# Redesigning a minibinder for a NIPSNAP family protein

The target is a NIPSNAP family protein from Actinomycetes.

Target sequence: MFYEIRRENGFPGKGDDLARSMADQVIPVHEANGMTVLGSFRIPDEDAVVWIRRFTSVAEKVEILEAVHESAEWQGIEEAVAGVVKNSETTRLEALPGSALQ

Starting minibinder: DLIEKLKGMKRSEIRKELKKRAKQAKNDPKAREEFLKFLDEVAKEVGFSDFEFYELLEYIIAIFESK

Co-folded model of the target and the binder:
Amino acid sequence: MFYEIRRENGFPGKGDDLARSMADQVIPVHEANGMTVLGSFRIPDEDAVVWIRRFTSVAEKVEILEAVHESAEWQGIEEAVAGVVKNSETTRLEALPGSALQ
Amino acid sequence: DLIEKLKGMKRSEIRKELKKRAKQAKNDPKAREEFLKFLDEVAKEVGFSDFEFYELLEYIIAIFESK
Repeated sequence: MFYEIRRENGFPGKGDDLARSMADQVIPVHEANGMTVLGSFRIPDEDAVVWIRRFTSVAEKVEILEAVHESAEWQGIEEAVAGVVKNSETTRLEALPGSALQ
Repeated sequence: DLIEKLKGMKRSEIRKELKKRAKQAKNDPKAREEFLKFLDEVAKEVGFSDFEFYELLEYIIAIFESK
């Protein structure tokens, strides 16, 4: 089991549009395809969103991402999301002993 | 030429071919490195948006991490 923080960096001035697209479209599509999303956050004063995901294994991540990318819902929003997301960064995380998230 | 063949395909078919090749390369570090160079070239020639590229890259890295 591991966690990821994924940061979505939006185009300049697109932070509100990015946050809306993440909350209303991108994250719901991932959840519908089996992804566990623990939270999502707008970074104040930046055009950026951070969301936190949990996977039981790398194999589960592969299966979920494949299902997302092949879904009709994703294909229907892909172009709109491309207009607000400039690039993305992912950091792999493992819980520390005593963390409330295990 | 393989890149020219890919440029003549639908975007979804190009992504499917790239995912297939990533799976073929996953168990050989040298093949993975060569595939990533190929992926970068394909993305430029086909005209992937940065979003498309980073979405595909996330999947490919997960494939490389899997067994």

All structures and binding changes described here come from a computational model, and none has been measured.

1. The first round mutates the binder's Asp50 to Ile and Phe51 to Ala, and the result ranks far below the starting design, which remains our template, the best design so far. Both residues sit in helix 4. Asp50 only grazes target Lys86, but Phe51 lies against a largely hydrophobic patch of the target: Trp74, Glu78, Val81, Ala82 and Val85. The mutant has no reliable bound position. Shrinking that ring to a methyl group is the likelier cause, though the two mutations are not tested separately.

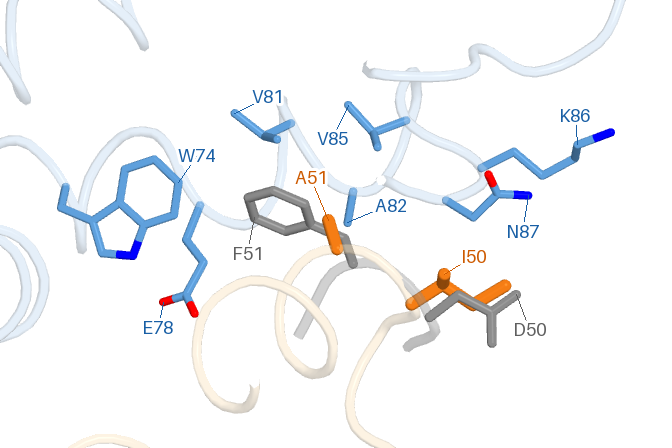
Phe51 to Ala and Asp50 to Ile near target Trp74, Val81, Val85 and Lys86, with old side chains in gray, new ones in orange and target residues in blue. These views use one predicted model apiece and draw its polar contacts as dashes; only those that persist from model to model count as bonds in the text.

2. With Arg15 to Met and Tyr59 to His, the modelled interface deteriorates. In helix 2, the binder gives up only a marginal contact between Arg15 and target Glu78. Tyr59, in helix 4, rests against target Val62 and Glu66 and hydrogen bonds to the latter. The shorter histidine bonds to target His69 instead and trades Val62 for Leu65. Binder Glu55 also ends up near the like charge of target Glu8. Any of these shifts could contribute.

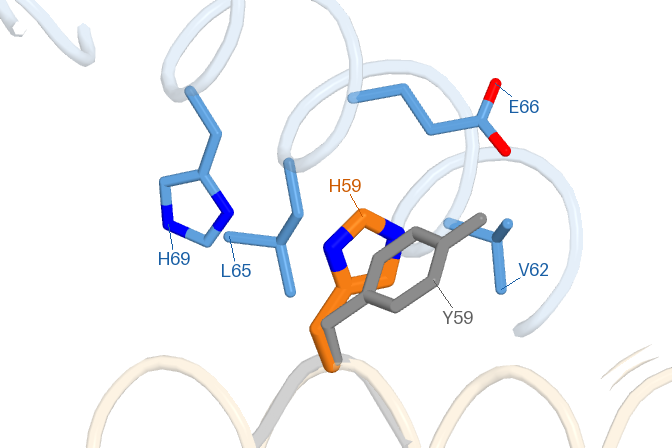
Tyr59 to His, with target Val62, Leu65, Glu66 and His69.

3. Phe51 to Trp, Glu58 to Asp, Tyr59 to Phe and Glu65 to Asp, all in helix 4, are together expected to reduce affinity. Trp51 covers most of the same hydrophobic patch and adds a backbone hydrogen bond with target Lys86, while Asp58 keeps the salt bridges to target Arg6, Arg53 and Lys61 with less packing. Phe59, however, has no hydroxyl to offer target Glu66, and Asp65 loses a salt bridge to target Arg92 and most of its contact with target Val58. Even conservative substitutions can remove specific polar contacts.

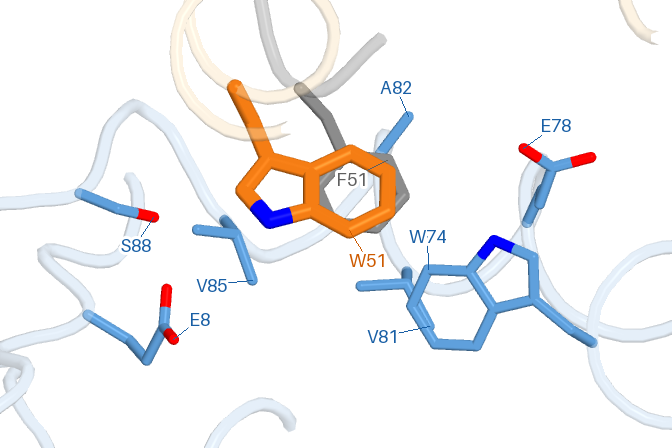
Phe51 to Trp among target Trp74, Val81, Ala82 and Val85.

4. Asp40 to Asn and Glu58 to Lys are expected to hurt badly. Asp40, in helix 3, has no lasting contact with the target, whereas Glu58 pairs with the target's positive cluster of Arg6, Arg53 and Lys61. The model cannot place this variant with confidence, plausibly because lysine brings a positive charge to a site already rich in them.

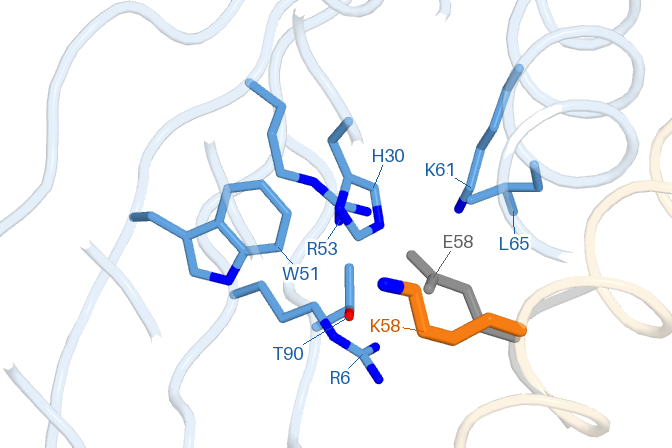
Glu58 to Lys, overlaid on the template's pose, with target Arg6, Arg53, Lys61 and Leu65.

5. Next come Phe51 to Tyr and Tyr59 to Phe, and the design ranks lower. Tyr51 still meets target Val81, Ala82 and Val85 but leaves Trp74 and Glu78, so its hydroxyl may fit the patch poorly. Phe59 again lacks the hydrogen bond to target Glu66. The binder's Glu55 and Glu58 also lose some packing, although Glu58 gains a hydrogen bond to target Thr90. Either mutation could be responsible for the drop.

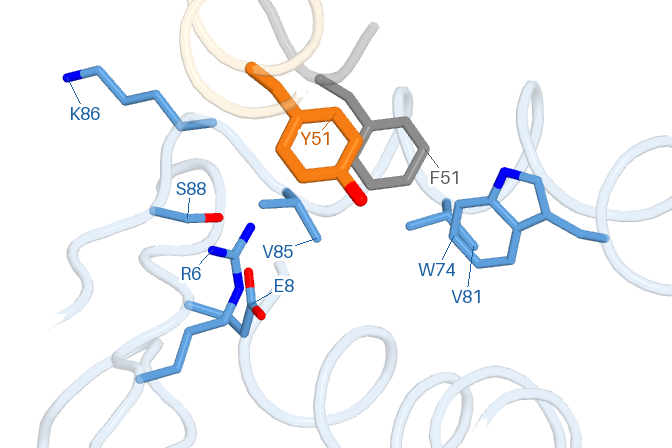
Phe51 to Tyr beside target Trp74, Val81 and Val85.

6. Changing Lys23 to Glu and Tyr54 to Arg is expected to hurt. Lys23, in helix 2, forms a salt bridge with target Glu66 that vanishes when the charge is reversed. In helix 4, Arg54 keeps the tyrosine's contact with target Asn87 and adds a hydrogen bond to the backbone of target Ser88. That gain apparently cannot offset the losses, which include the bond between binder Glu55 and target His69.

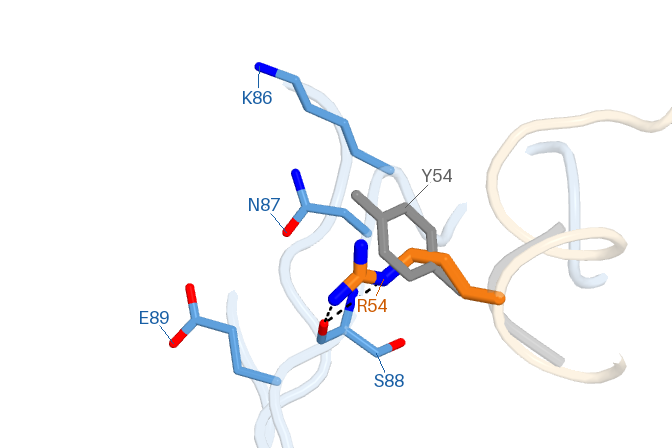
Tyr54 to Arg alongside target Lys86, Asn87, Ser88 and Glu89.

7. The round pairing Phe51 to Ile with Ala62 to Ile ranks far lower. No dependable complex emerges, so there are no new contacts to inspect. Isoleucine is hydrophobic, but its branched shape may be a poor substitute for a flat ring beside target Trp74. It may also be too bulky at position 62 of helix 4, where a small alanine already touches target Lys61.

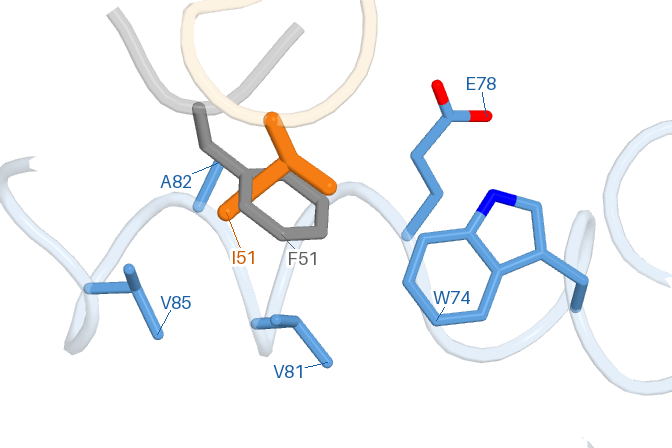
Phe51 to Ile, with target Trp74, Glu78, Val81, Ala82 and Val85.

8. When Phe51 to Trp, Glu55 to Asp, Glu58 to Asp and Tyr59 to Phe are combined, the modelled interface deteriorates. Trp51 again fills the hydrophobic patch and makes the backbone bond with target Lys86. Both aspartates preserve the glutamates' polar contacts but pack less. As in rounds 3 and 5, Phe59 forfeits the hydrogen bond to target Glu66, making it a recurring suspect, though it has not been tested alone.

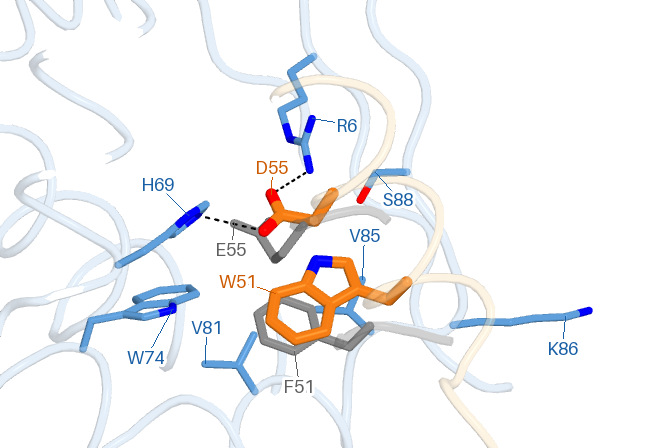
Phe51 to Trp and Glu55 to Asp near target Arg6, His69, Trp74 and Lys86.

9. A single mutation, Ser66 to Trp, is expected to enhance affinity. This residue lies in the loop after helix 4, where serine just brushes target Val58. Tryptophan spreads across Val58, Ala59 and Val62 on a target helix, and covering these nonpolar side chains with a broad ring probably explains the gain. The variant becomes the template.

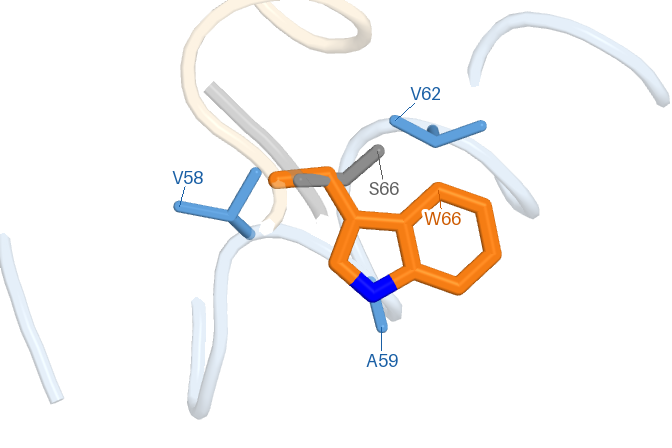
Ser66 to Trp next to target Val58, Ala59 and Val62.

10. Mutating Trp66 to Ala gives a design that ranks lower than the new template. Alanine makes only glancing contact with target Val58 and Val62 and none with Ala59. Being nonpolar seems insufficient here: the side chain also needs the size to reach the surface. Trp66 stays.

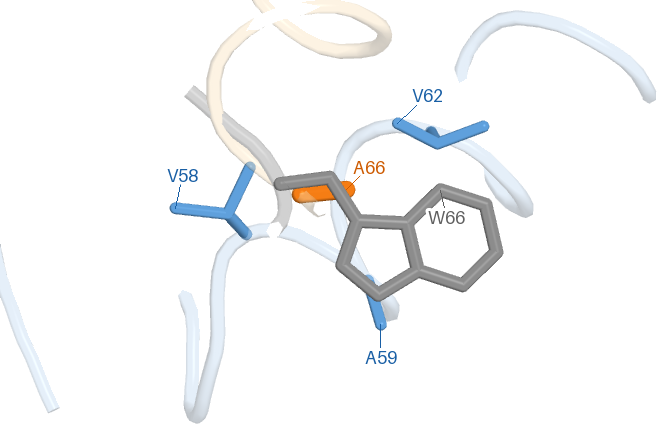
Trp66 to Ala next to target Val58, Ala59 and Val62.

11. Tyr59 to Glu, on its own, is expected to reduce affinity. The glutamate abandons target Val62 and Glu66 for Leu65 and His69, perhaps repelled by the charge on Glu66. It hydrogen bonds to His69, but binder Lys19 loses its own bond to that residue, and binder Glu58 loses its salt bridge to target Lys61. Histidine, phenylalanine and glutamate all drop the bond to Glu66, which suggests that it is part of tyrosine's value.

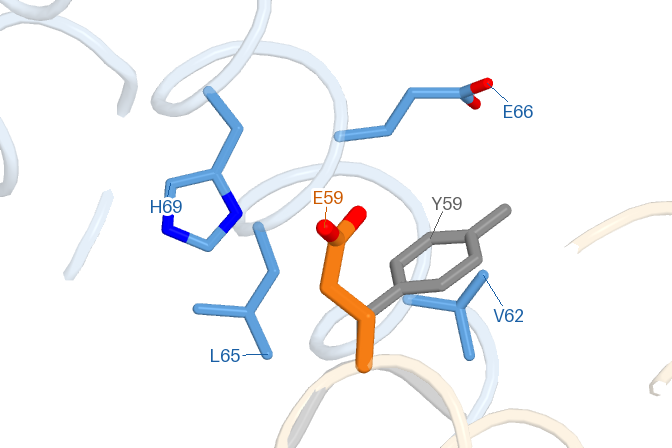
Tyr59 to Glu, with target Val62, Leu65, Glu66 and His69.

12. With Ala62 to Asp, the modelled interface deteriorates sharply. Alanine sits against target Lys61, so an acid might look like a natural partner, yet the model finds no convincing way to dock the variant. As with isoleucine in round 7, there may be too little room, and partly burying a charge would add to the cost.

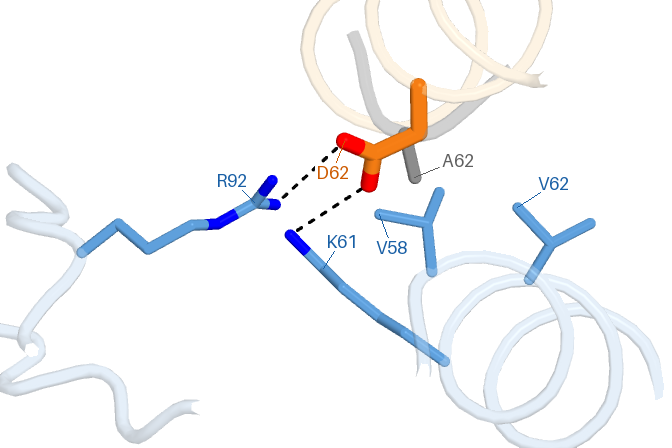
Ala62 to Asp among target Val58, Lys61, Val62 and Arg92.

13. Ser12 to Ala, Lys16 to Arg, Phe51 to Trp and Glu58 to Asp are jointly expected to help. In helix 2, Arg16 turns a faint contact with target Glu70 into a salt bridge, Ala12 comes just within reach of target Gln75, and the unchanged Arg15 gains a hydrogen bond to the backbone of target His69. Trp51 stays in the hydrophobic patch, exchanging target Ala82 for Val26, and Asp58 holds on to the positive cluster. Those last two mutations also appear in the lower-ranked rounds 3 and 8, so their context seems to matter, and here Tyr59 is intact. No one mutation can take the credit, and all four enter the template.

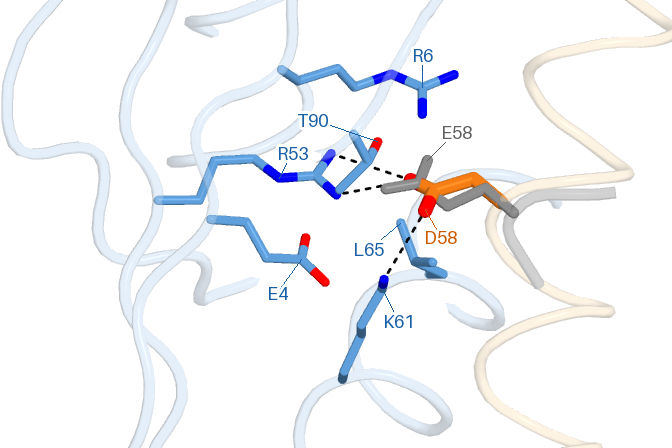
Glu58 to Asp, with target Glu4, Arg6, Arg53 and Lys61.

14. The mutation Tyr54 to Asn ranks higher and is carried forward. In the template, Tyr54 lies against target Asn87 and Ser88, with its backbone bonded to target Arg6. Asparagine gives up the Asn87 and Arg6 contacts but hydrogen bonds to the backbone of Ser88. Binder Trp51 meanwhile gains a backbone bond with target Lys86 and contact with target Ala82. A compact polar residue may let helix 4 settle better against this target strand. Arg54 also reaches the Ser88 backbone in round 6, but it is larger and comes with a charge reversal elsewhere.

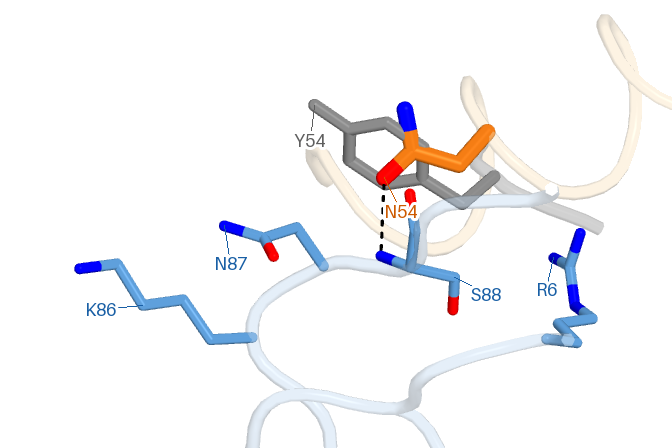
Tyr54 to Asn beside target Arg6, Lys86, Asn87 and Ser88.

15. Asp50 to Gly together with Glu55 to Lys is expected to reduce affinity greatly. Position 50 hardly meets the target before or after, though glycine could loosen helix 4. Further along that helix, Glu55 forms a salt bridge with target Arg6. Lysine loses it and approaches the positive target Arg53, while binder Arg15 lets go of the target's His69 backbone. Lys55 does contact target His30, His69 and Trp74, but the charge mismatch may outweigh those additions.

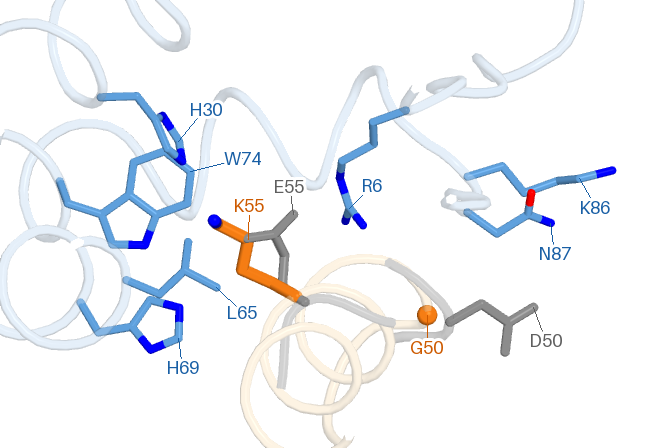
Glu55 to Lys and Asp50 to Gly, with target Arg6, His30, His69, Trp74 and Lys86.

16. At the same positions, this round tries Asp50 to Glu and Glu55 to Asp, and the modelled interface improves. The longer Glu50 reaches target Asn87, resting against it and forming a hydrogen bond. The shorter Asp55 gives up the salt bridge to target Arg6, but escapes the like charge of target Glu8 and bonds to target His69. Better reach, less repulsion or both could explain the result. Both mutations join the template.

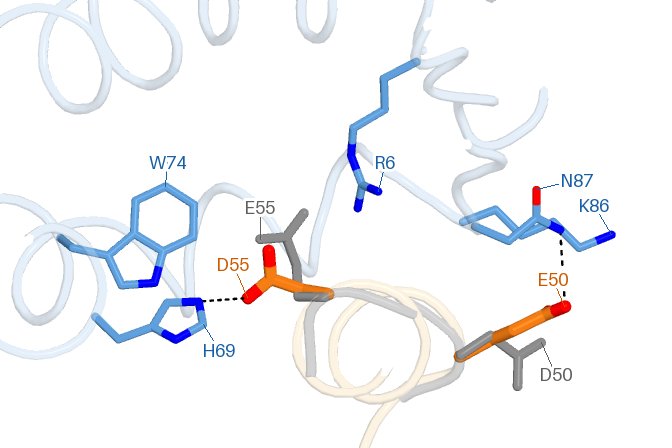
Glu55 to Asp and Asp50 to Glu, with target Arg6, His69, Trp74, Lys86 and Asn87.

17. Asp40 to Pro plus Glu52 to Gln is expected to enhance affinity. Position 40 remains out of steady contact with the target. In helix 4, Glu52 has no stable partner either, but glutamine hydrogen bonds to target Glu78 and Glu79 and touches Ala82. A neutral amide can donate hydrogen bonds to acids that would repel a glutamate. Binder Arg11 also gains a salt bridge to target Glu79, and binder Trp51 a hydrogen bond to target Glu8. The contacts point toward Gln52, though an indirect effect of the proline cannot be excluded. Both are kept.

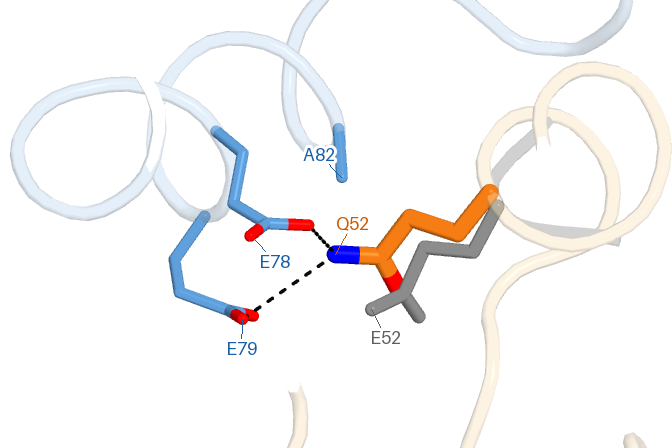
Glu52 to Gln facing target Glu78, Glu79 and Ala82.

18. Ile3 to Leu and Gln24 to Lys leave the ranking essentially unchanged. These positions, in helices 1 and 2, make no persistent contact with the target before or after mutation, which fits the neutral result. The template stays as it is.

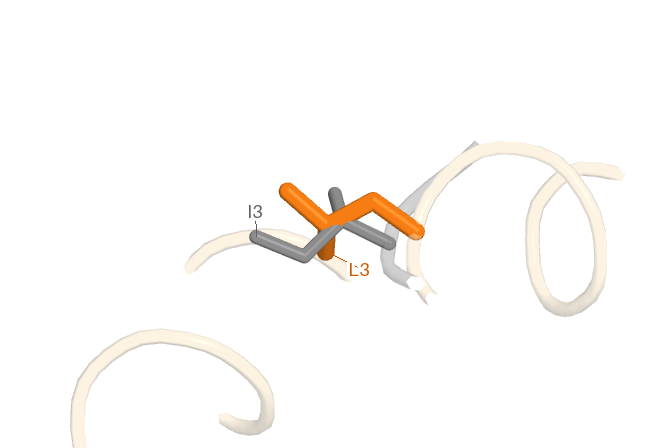
Ile3 to Leu, with no target residue near enough to draw.

The best design overall is the one from round 17, which ranks far above the start and has a confidently predicted interface. It carries Ser12 to Ala, Lys16 to Arg, Asp40 to Pro, Asp50 to Glu, Phe51 to Trp, Glu52 to Gln, Tyr54 to Asn, Glu55 to Asp, Glu58 to Asp and Ser66 to Trp.

Final minibinder: DLIEKLKGMKRAEIRRELKKRAKQAKNDPKAREEFLKFLPEVAKEVGFSEWQFNDLLDYIIAIFEWK

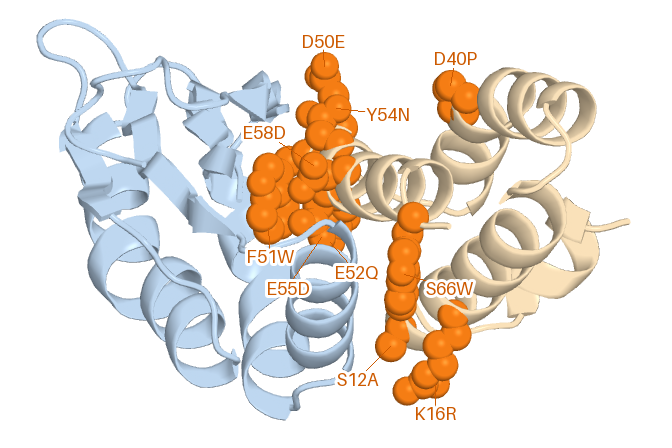
The whole final complex, with the target in pale blue, the binder in pale orange and the side chains that differ from the start as orange spheres.

For this target, the predictions favor an interface built on the binder's helix 4 and the loop after it, with three aromatic anchors. Position 51 suits tryptophan or phenylalanine against target Trp74, Val81, Ala82 and Val85. Position 59 suits tyrosine, which touches target Val62 while hydrogen bonding to Glu66. At position 66, a large tryptophan covers target Val58, Ala59 and Val62. Between the last two anchors, position 62 does best as a small alanine.

Around these anchors, the model prefers polar side chains matched to their neighbors: an acid at 58 for target Arg6, Arg53 and Lys61, a glutamate at 65 long enough to reach target Arg92, and an asparagine at 54 for the target's Ser88 backbone. Other preferences rest on combined mutations and are less certain. They include Glu50 by target Asn87, Asp55 by target His69, Gln52 facing target Glu78 and Glu79, and positive residues at 11, 15, 16 and 19 of helix 2 opposite the target's glutamates.

The predictions argue against lysine at 55 or 58, an acid at 59 or 62, added bulk at 62, and losing the ring at 51, the hydroxyl at 59 or the large side chain at 66.